Let's begin with a glutamate. It sits near the end of a helix in our target, a tetratricopeptide repeat protein from Streptomyces, and a loop of our antibody Fv gathers around it with backbone hydrogen bonds.

Here is the target: MHHRGQLGDVASALAALRDLLEVQQVDDPEGLDTFATRAPIADWTGREGDPAQAVALLGPLLVDRLRVIGPEHPHTLGTRMDLARWRTAAGEPARAATELTELLADAEELLGLDHPALPVTRAALAGALKKLRHR

And here is the starting design: VH: QVQLVQSGAEVKKPGASVKVSCKASGYTFTKHQMHWVRQAPGQGLEWMGRIGPKFGKTKYAPRLQDRVTMTRDTSTSTVYMELSSLRSEDTAVYYCARDLGPLSYGIDYWGQGTTVTVSS VL: DVVMTQSPLSLPVTLGQPASISCKSSQSLLADDGKNALNWFQQRPGQSPRRLIYENDNDDSGVPDRFSGSGSGTDFTLKISRVEAEDVGVYYCMQGKTSVPTFGQGTRLEIK

This is the structural model for those sequences.
Amino acid sequence: MHHRGQLGDVASALAALRDLLEVQQVDDPEGLDTFATRAPIADWTGREGDPAQAVALLGPLLVDRLRVIGPEHPHTLGTRMDLARWRTAAGEPARAATELTELLADAEELLGLDHPALPVTRAALAGALKKLRHR
Amino acid sequence: QVQLVQSGAEVKKPGASVKVSCKASGYTFTKHQMHWVRQAPGQGLEWMGRIGPKFGKTKYAPRLQDRVTMTRDTSTSTVYMELSSLRSEDTAVYYCARDLGPLSYGIDYWGQGTTVTVSS
Amino acid sequence: DVVMTQSPLSLPVTLGQPASISCKSSQSLLADDGKNALNWFQQRPGQSPRRLIYENDNDDSGVPDRFSGSGSGTDFTLKISRVEAEDVGVYYCMQGKTSVPTFGQGTRLEIK
């Protein structure tokens, strides 16, 4: 089992991901593997205590995924979810709630009412709404 | 206020097709899926399917999926239901009905209904 | 498919008396968010259905207070505290939890 329990281990993995991204940006800046490297960089950045920077990384990724793989692709939907969750953590719960409500409607249409992503999205929305009410 | 206005009554022969329209107003069309439900004379409600307005994704009742097609036109906020290979048992009132959207479960508003009569 | 079973199917009631309609589902309608995905509709003679109750126990806008919903999970009840002449019609429950919504058979309410 790969495990990143220590700060040094996370910092080394993040540095390796950034090094890989530098190569990918030169080789194929709009490649699916390049997008797949940008996503965990944003996720780990937020988990290490910088949710504002996670938002700053995910915004452009969402724009690029919308353009290259379209609004219906699961990776685009996943980026919308991640962006909204980090907005909540970054102190923007009103904006996150709006984005999650829109994501729920799109996911219901694209994935169907029974899809397991819907409860996860509703939980994220509930979290944003709870933060908005605790001012 | 929410309104769902359906096209007028139709009389068809067996084997023909029918296309019923449902024009929506009073809400953001792309935020709510649309259901189609029919009711044969003296009978209960039978769900036929639904369509998402934004991407056009559909789900049909298994009994009807080989004969039903639903489409929409976002520029006119209109949903269409087409039923082919009509039979006398397709005689019914056909309703469009608005899905409640992502924060709730079910249907809230219904169209006035469109009577389709299939007779030889 | 989730089977919705209503009882009674025919309900003659004296004006001013209470009425109660049962709806049972073959699966729990309790969703992940704690809401029951159960709706009640009224269909007056010659009219399209009208929503009365959403999420089991919330009256829709403009629905008289004499209508109420209760229950949870698989067992639900629509109550009319005092039946009026305008309440004549057929009442349907519907589950909205799964990708294929399903209706009960309907309960025809009539005045004795």

Numbering runs sequentially along each chain, with no antibody scheme, and binder residues carry VH or VL. Every structure and binding change here is computed, with nothing measured in the lab.

Our glutamate is target Glu109, held by VH Lys54, Phe55 and Gly56 in CDR-H2. CDR-H3 lies against the same helix, while VL reaches target Asp114 and Pro119 beyond it.

## Design 1: VH G52V

Against the starting design, VH G52V is predicted to leave us a far poorer binder. This CDR-H2 glycine only grazes target Glu109, and with valine the complex cannot be modelled reliably. Perhaps the loop has no room for a branched side chain, but that is an inference. We keep glycine.

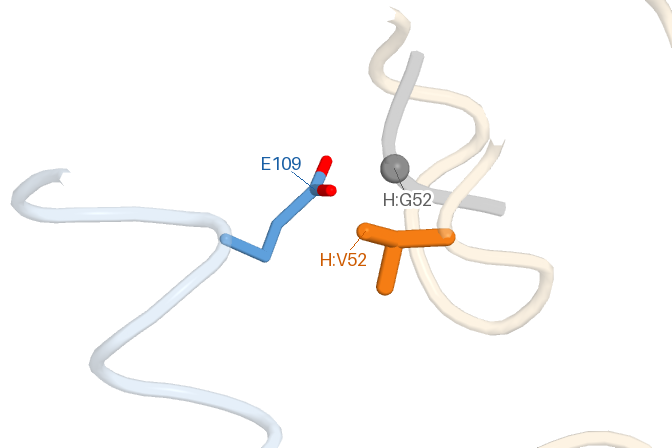
VH G52V beside target Glu109, with the old side chain in gray, the new one in orange and the target in blue. Throughout, dashed lines are the polar contacts of just the one model drawn; the description keeps to bonds found in a majority of the models.

## Design 2: VH K57Q

Once VH K57Q is made, the antibody is expected to bind more loosely. The CDR-H2 lysine forms a salt bridge with target Glu72 and rests against Glu109 and Leu110. The glutamine design has no dependable placement to inspect, but removing a positive charge from such acidic surroundings is a plausible cost. Lysine stays.

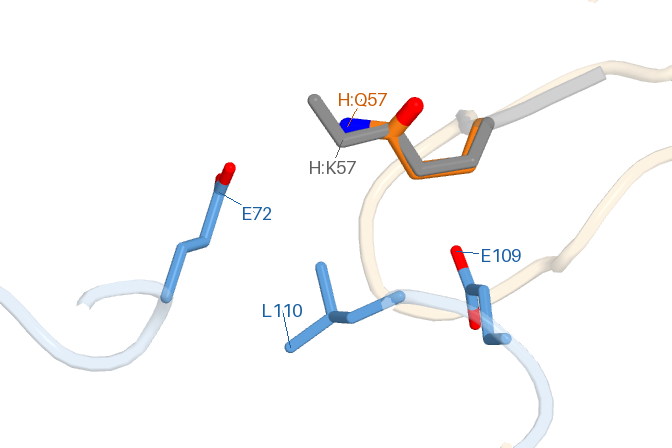
VH K57Q with target Glu72, Glu109 and Leu110.

## Design 3: VL S99N

With VL S99N, predicted affinity increases. In CDR-L3, serine offers just a hydrogen bond to target Asp114. Asparagine keeps that bond, adds one to the backbone of target Leu113, and settles against Gly112 and Leu113. Its longer side chain seems to reach this target loop better. Elsewhere, VH Lys57 gains a backbone hydrogen bond to target Glu109. This becomes the best design so far.

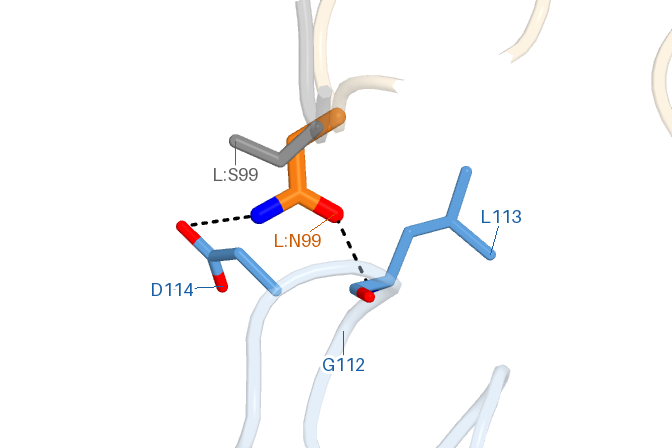
VL S99N with target Gly112, Leu113 and Asp114.

## Design 4: VL D32P

The VL D32P design is modelled as engaging the target less strongly than the best design so far. Either residue at this CDR-L1 position touches target Pro119, but only aspartate forms a salt bridge with Arg122. New contacts appear elsewhere, including VH Arg50 against target Leu113, yet they apparently cannot replace the charge pair. We retain aspartate.

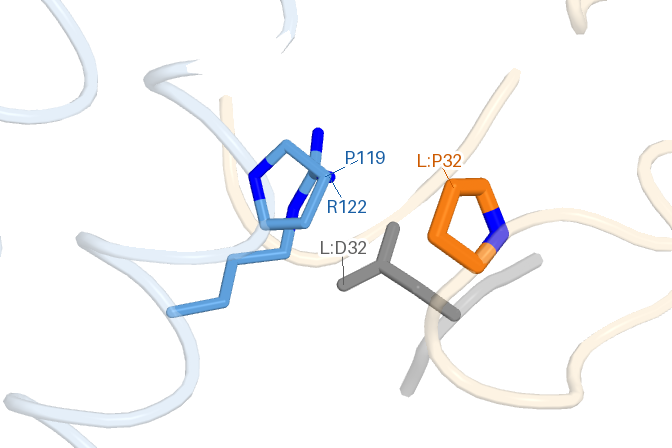
VL D32P with target Pro119 and Arg122.

## Design 5: VH P102H

Against the best design so far, VH P102H is predicted to give a poorer binder. This CDR-H3 proline sits on target Leu104 and Ala105, whereas histidine merely brushes Glu108 and Arg122. VH Leu103 shifts from target Thr101 to Arg122, and VH Lys57 loses its salt bridge. The larger, more polar ring probably fits this nonpolar patch badly, and we leave it behind.

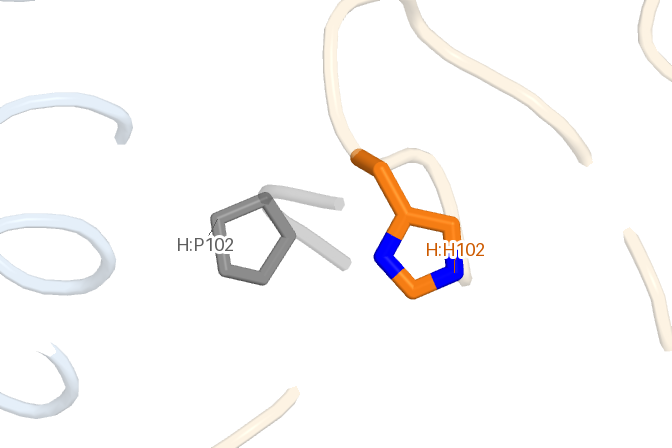
VH P102H, with the old binder laid onto the new pose and no target residue near enough to draw.

## Design 6: VL N99T

Once VL N99T is introduced, the antibody is expected to bind far more loosely. We give up the asparagine that hydrogen-bonds to target Leu113 and Asp114, and no trustworthy structure emerges. Threonine is also polar, but it is shorter and branches near the backbone, which may make it the wrong shape here. Asparagine remains.

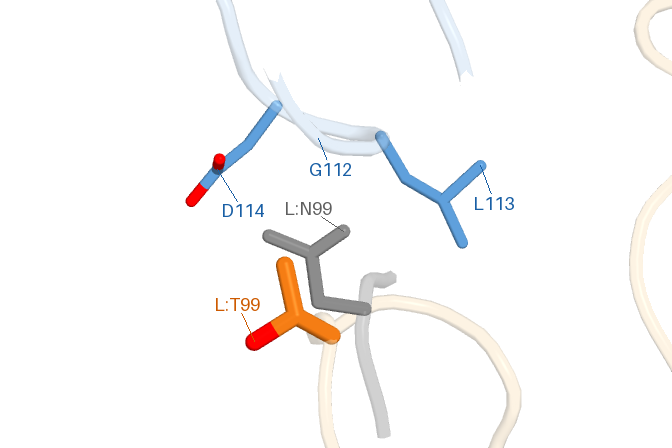
VL N99T with target Gly112, Leu113 and Asp114.

## Design 7: VH P102L

With VH P102L, computed affinity decreases. Leucine preserves proline's contacts with target Leu104 and Ala105 and even reaches Thr101. But notice that its neighbor, VH Leu103, loses its own contact with that threonine. So a contact has simply changed hands, and the loop may miss proline's rigidity. We stay with proline.

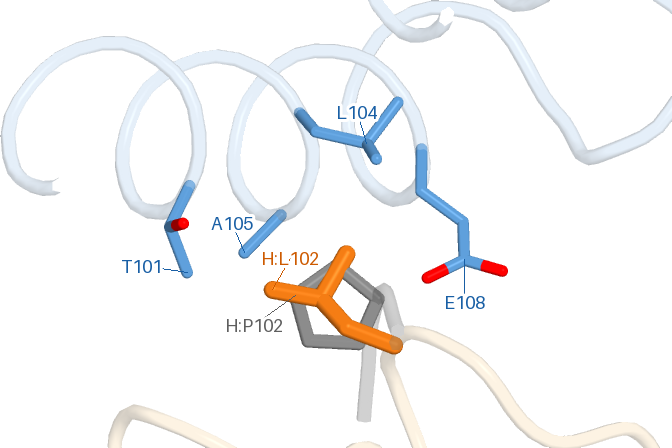
VH P102L with target Thr101, Leu104, Ala105 and Glu108.

## Design 8: VH K54H

The VH K54H design is predicted to engage the target about as strongly as the best design so far. Lysine makes a salt bridge with target Asp106 but also lies near the positive Arg80. Histidine hydrogen-bonds to Asp106 instead, avoids that like-charge encounter, and keeps the backbone bond to Glu109. The loss and the relief may roughly cancel. We continue with lysine.

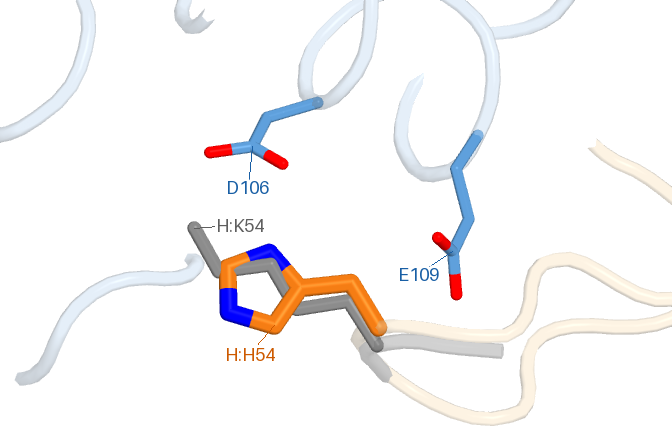
VH K54H with target Asp106 and Glu109.

## Design 9: VH L103S + VL N58P + VL N99S

Against the best design so far, VH L103S + VL N58P + VL N99S is predicted to make a much poorer binder. VH Leu103 rests on target Thr101, while its serine replacement only skims Leu113 and Arg122. VL Ser99 gives up asparagine's hold on the target loop and scarcely reaches Asp114. VL position 58, in CDR-L2, makes no consistent contact either way.

We already know that serine fares worse than asparagine at VL 99, but we cannot divide this loss among the mutations. None is kept.

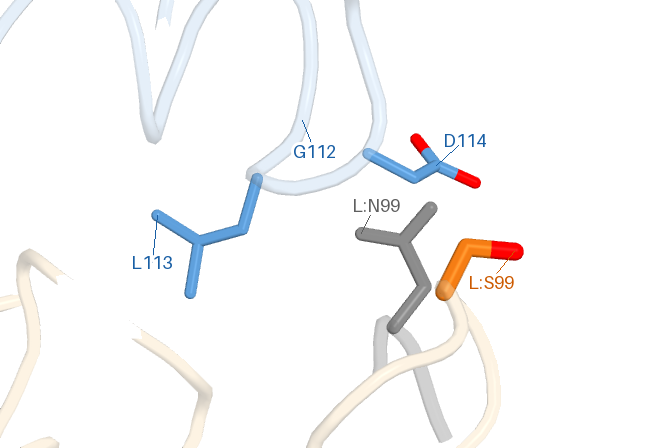
VL N99S with target Gly112, Leu113 and Asp114.

## Design 10: VH F55Y + VH L103Q + VL N99S

Once VH F55Y + VH L103Q + VL N99S is in place, modelled binding is far looser. VH Phe55 nestles among target Pro71, Glu72, Asp106, Glu109 and Leu110, and tyrosine keeps all but Pro71. VH Gln103 touches target Leu125 instead of Thr101, and VL Ser99 retains only the hydrogen bond to Asp114.

Target Glu109 also loses its contact with VH Gln33 and its backbone bond with VH Lys57. With so much moving, we cannot single out tyrosine's hydroxyl. We discard the set.

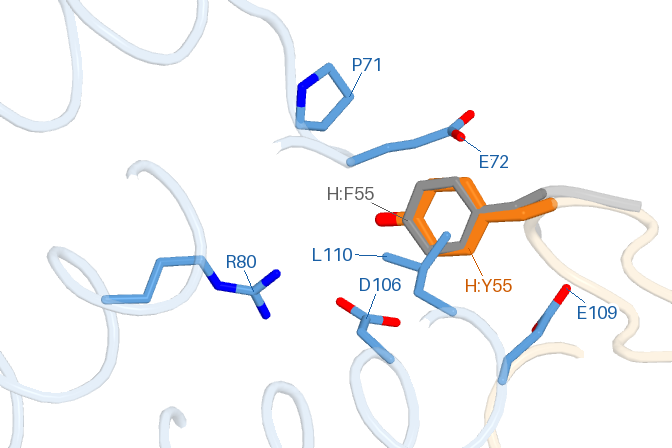
VH F55Y with target Pro71, Glu72, Arg80, Asp106, Glu109 and Leu110.

## Design 11: VH F55R

With VH F55R, affinity is predicted to fall sharply. You might expect arginine to suit the acidic neighbors, but phenylalanine also lies against the nonpolar target Pro71 and Leu110. The arginine design cannot be placed with confidence, so we can only infer that this spot needs ring packing more than charge. Phenylalanine stays.

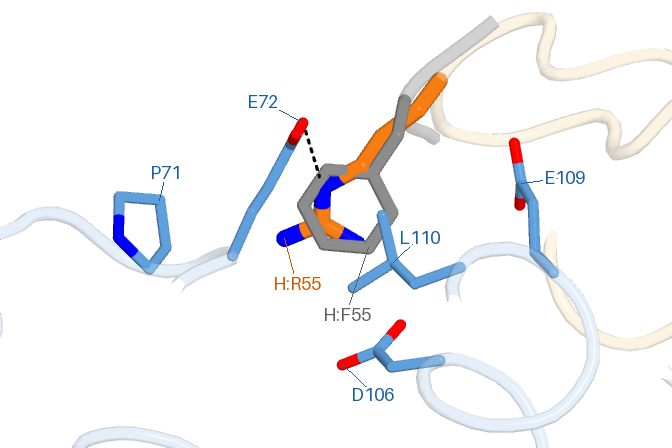
VH F55R with target Pro71, Glu72, Asp106, Glu109 and Leu110.

## Design 12: VH P102I

The VH P102I design is expected to engage the target less strongly than the best design so far. Like leucine, isoleucine covers target Leu104 and Ala105 and takes over Thr101 from VH Leu103. Histidine, leucine and isoleucine all fall short, suggesting that proline's compact, constrained shape matters beyond its nonpolar character. We keep it.

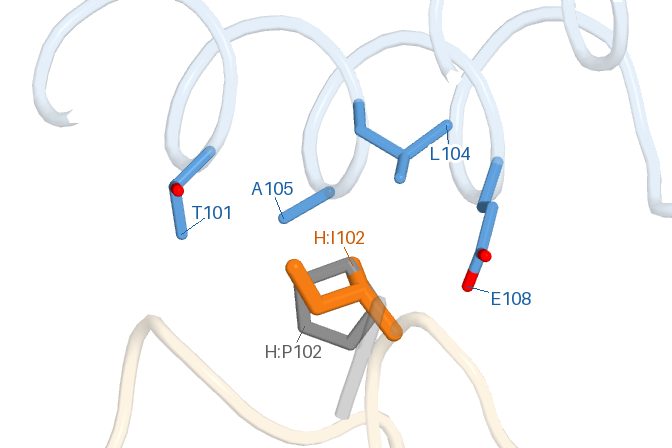
VH P102I with target Thr101, Leu104, Ala105 and Glu108.

## Design 13: VH K54R

Against the best design so far, VH K54R is predicted to give a better binder. Arginine has the same salt bridge to target Asp106, backbone bond to Glu109 and proximity to Arg80 as lysine, so the contacts don't explain the gain. Its broad guanidinium group may simply meet the carboxylate more favorably. We carry it forward alongside VL S99N.

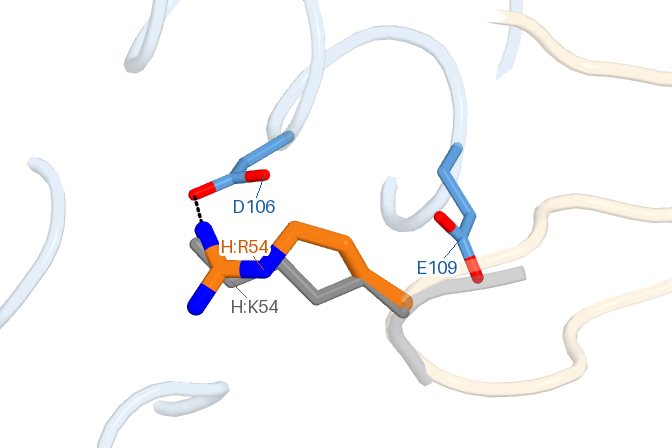
VH K54R with target Asp106 and Glu109.

## Design 14: VH P53I + VL N58K + VL N99D

Once VH P53I + VL N58K + VL N99D is made, the antibody is expected to bind more tightly. VH position 53, in CDR-H2, only grazes target Glu109 before and after, and VL position 58 still has no lasting contact. VL Asp99 keeps asparagine's packing and its bond to the backbone of target Leu113, but now lies against Asp114 without a hydrogen bond, bringing like charges together.

These contacts offer no clear reason for the gain, and no single mutation can take the credit. We keep all three.

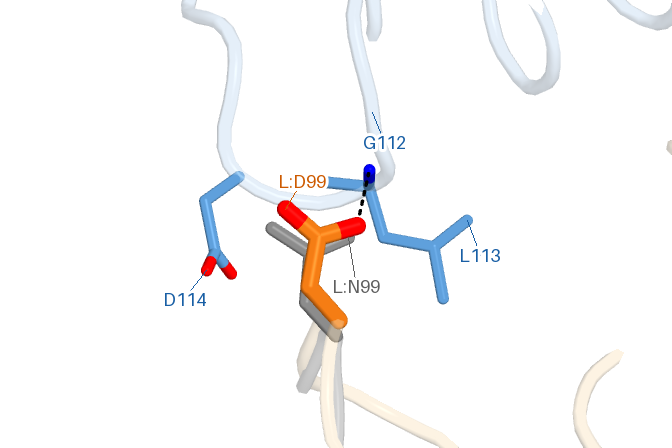
VL N99D with target Gly112, Leu113 and Asp114.

## What this target asks for

The overall best design carries VH P53I + VH K54R + VL N58K + VL S99D relative to the start. It is predicted to bind far better, with a confidently modelled interface.

Here is its sequence: VH: QVQLVQSGAEVKKPGASVKVSCKASGYTFTKHQMHWVRQAPGQGLEWMGRIGIRFGKTKYAPRLQDRVTMTRDTSTSTVYMELSSLRSEDTAVYYCARDLGPLSYGIDYWGQGTTVTVSS VL: DVVMTQSPLSLPVTLGQPASISCKSSQSLLADDGKNALNWFQQRPGQSPRRLIYENDKDDSGVPDRFSGSGSGTDFTLKISRVEAEDVGVYYCMQGKTDVPTFGQGTRLEIK

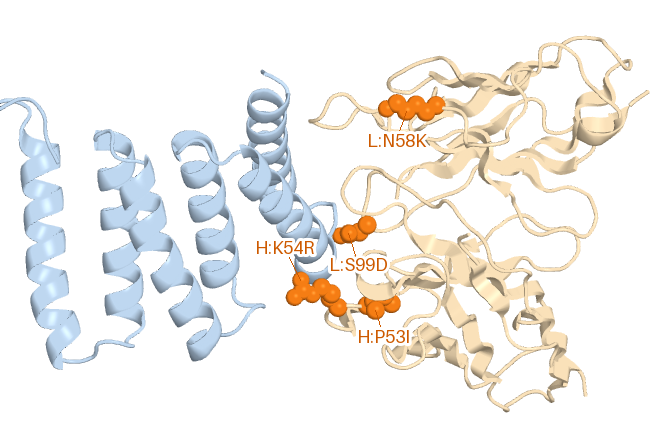
The whole final complex, with the target in pale blue, the binder in pale orange and the side chains that differ from the start as orange spheres.

So what do the predictions favor? Around target Glu109, they favor a CDR-H2 that grips with its backbone, keeping glycine at VH 52 and phenylalanine at VH 55. Positive side chains meet the neighboring acids: VH Arg54 pairs with target Asp106, and VH Lys57 with Glu72.

Along the helix, they favor compact VH Pro102 on target Leu104 and Ala105. VH Leu103 covers Thr101, though it is never changed alone. On the VL side, they favor Asp32 opposite target Arg122, and a side chain at 99 that reaches the backbone of target Leu113: asparagine, or aspartate with its accompanying mutations.

They steer us away from valine at VH 52, arginine at VH 55, bulkier residues at VH 102, serine or threonine at VL 99, and giving up the charges at VH 57 and VL 32.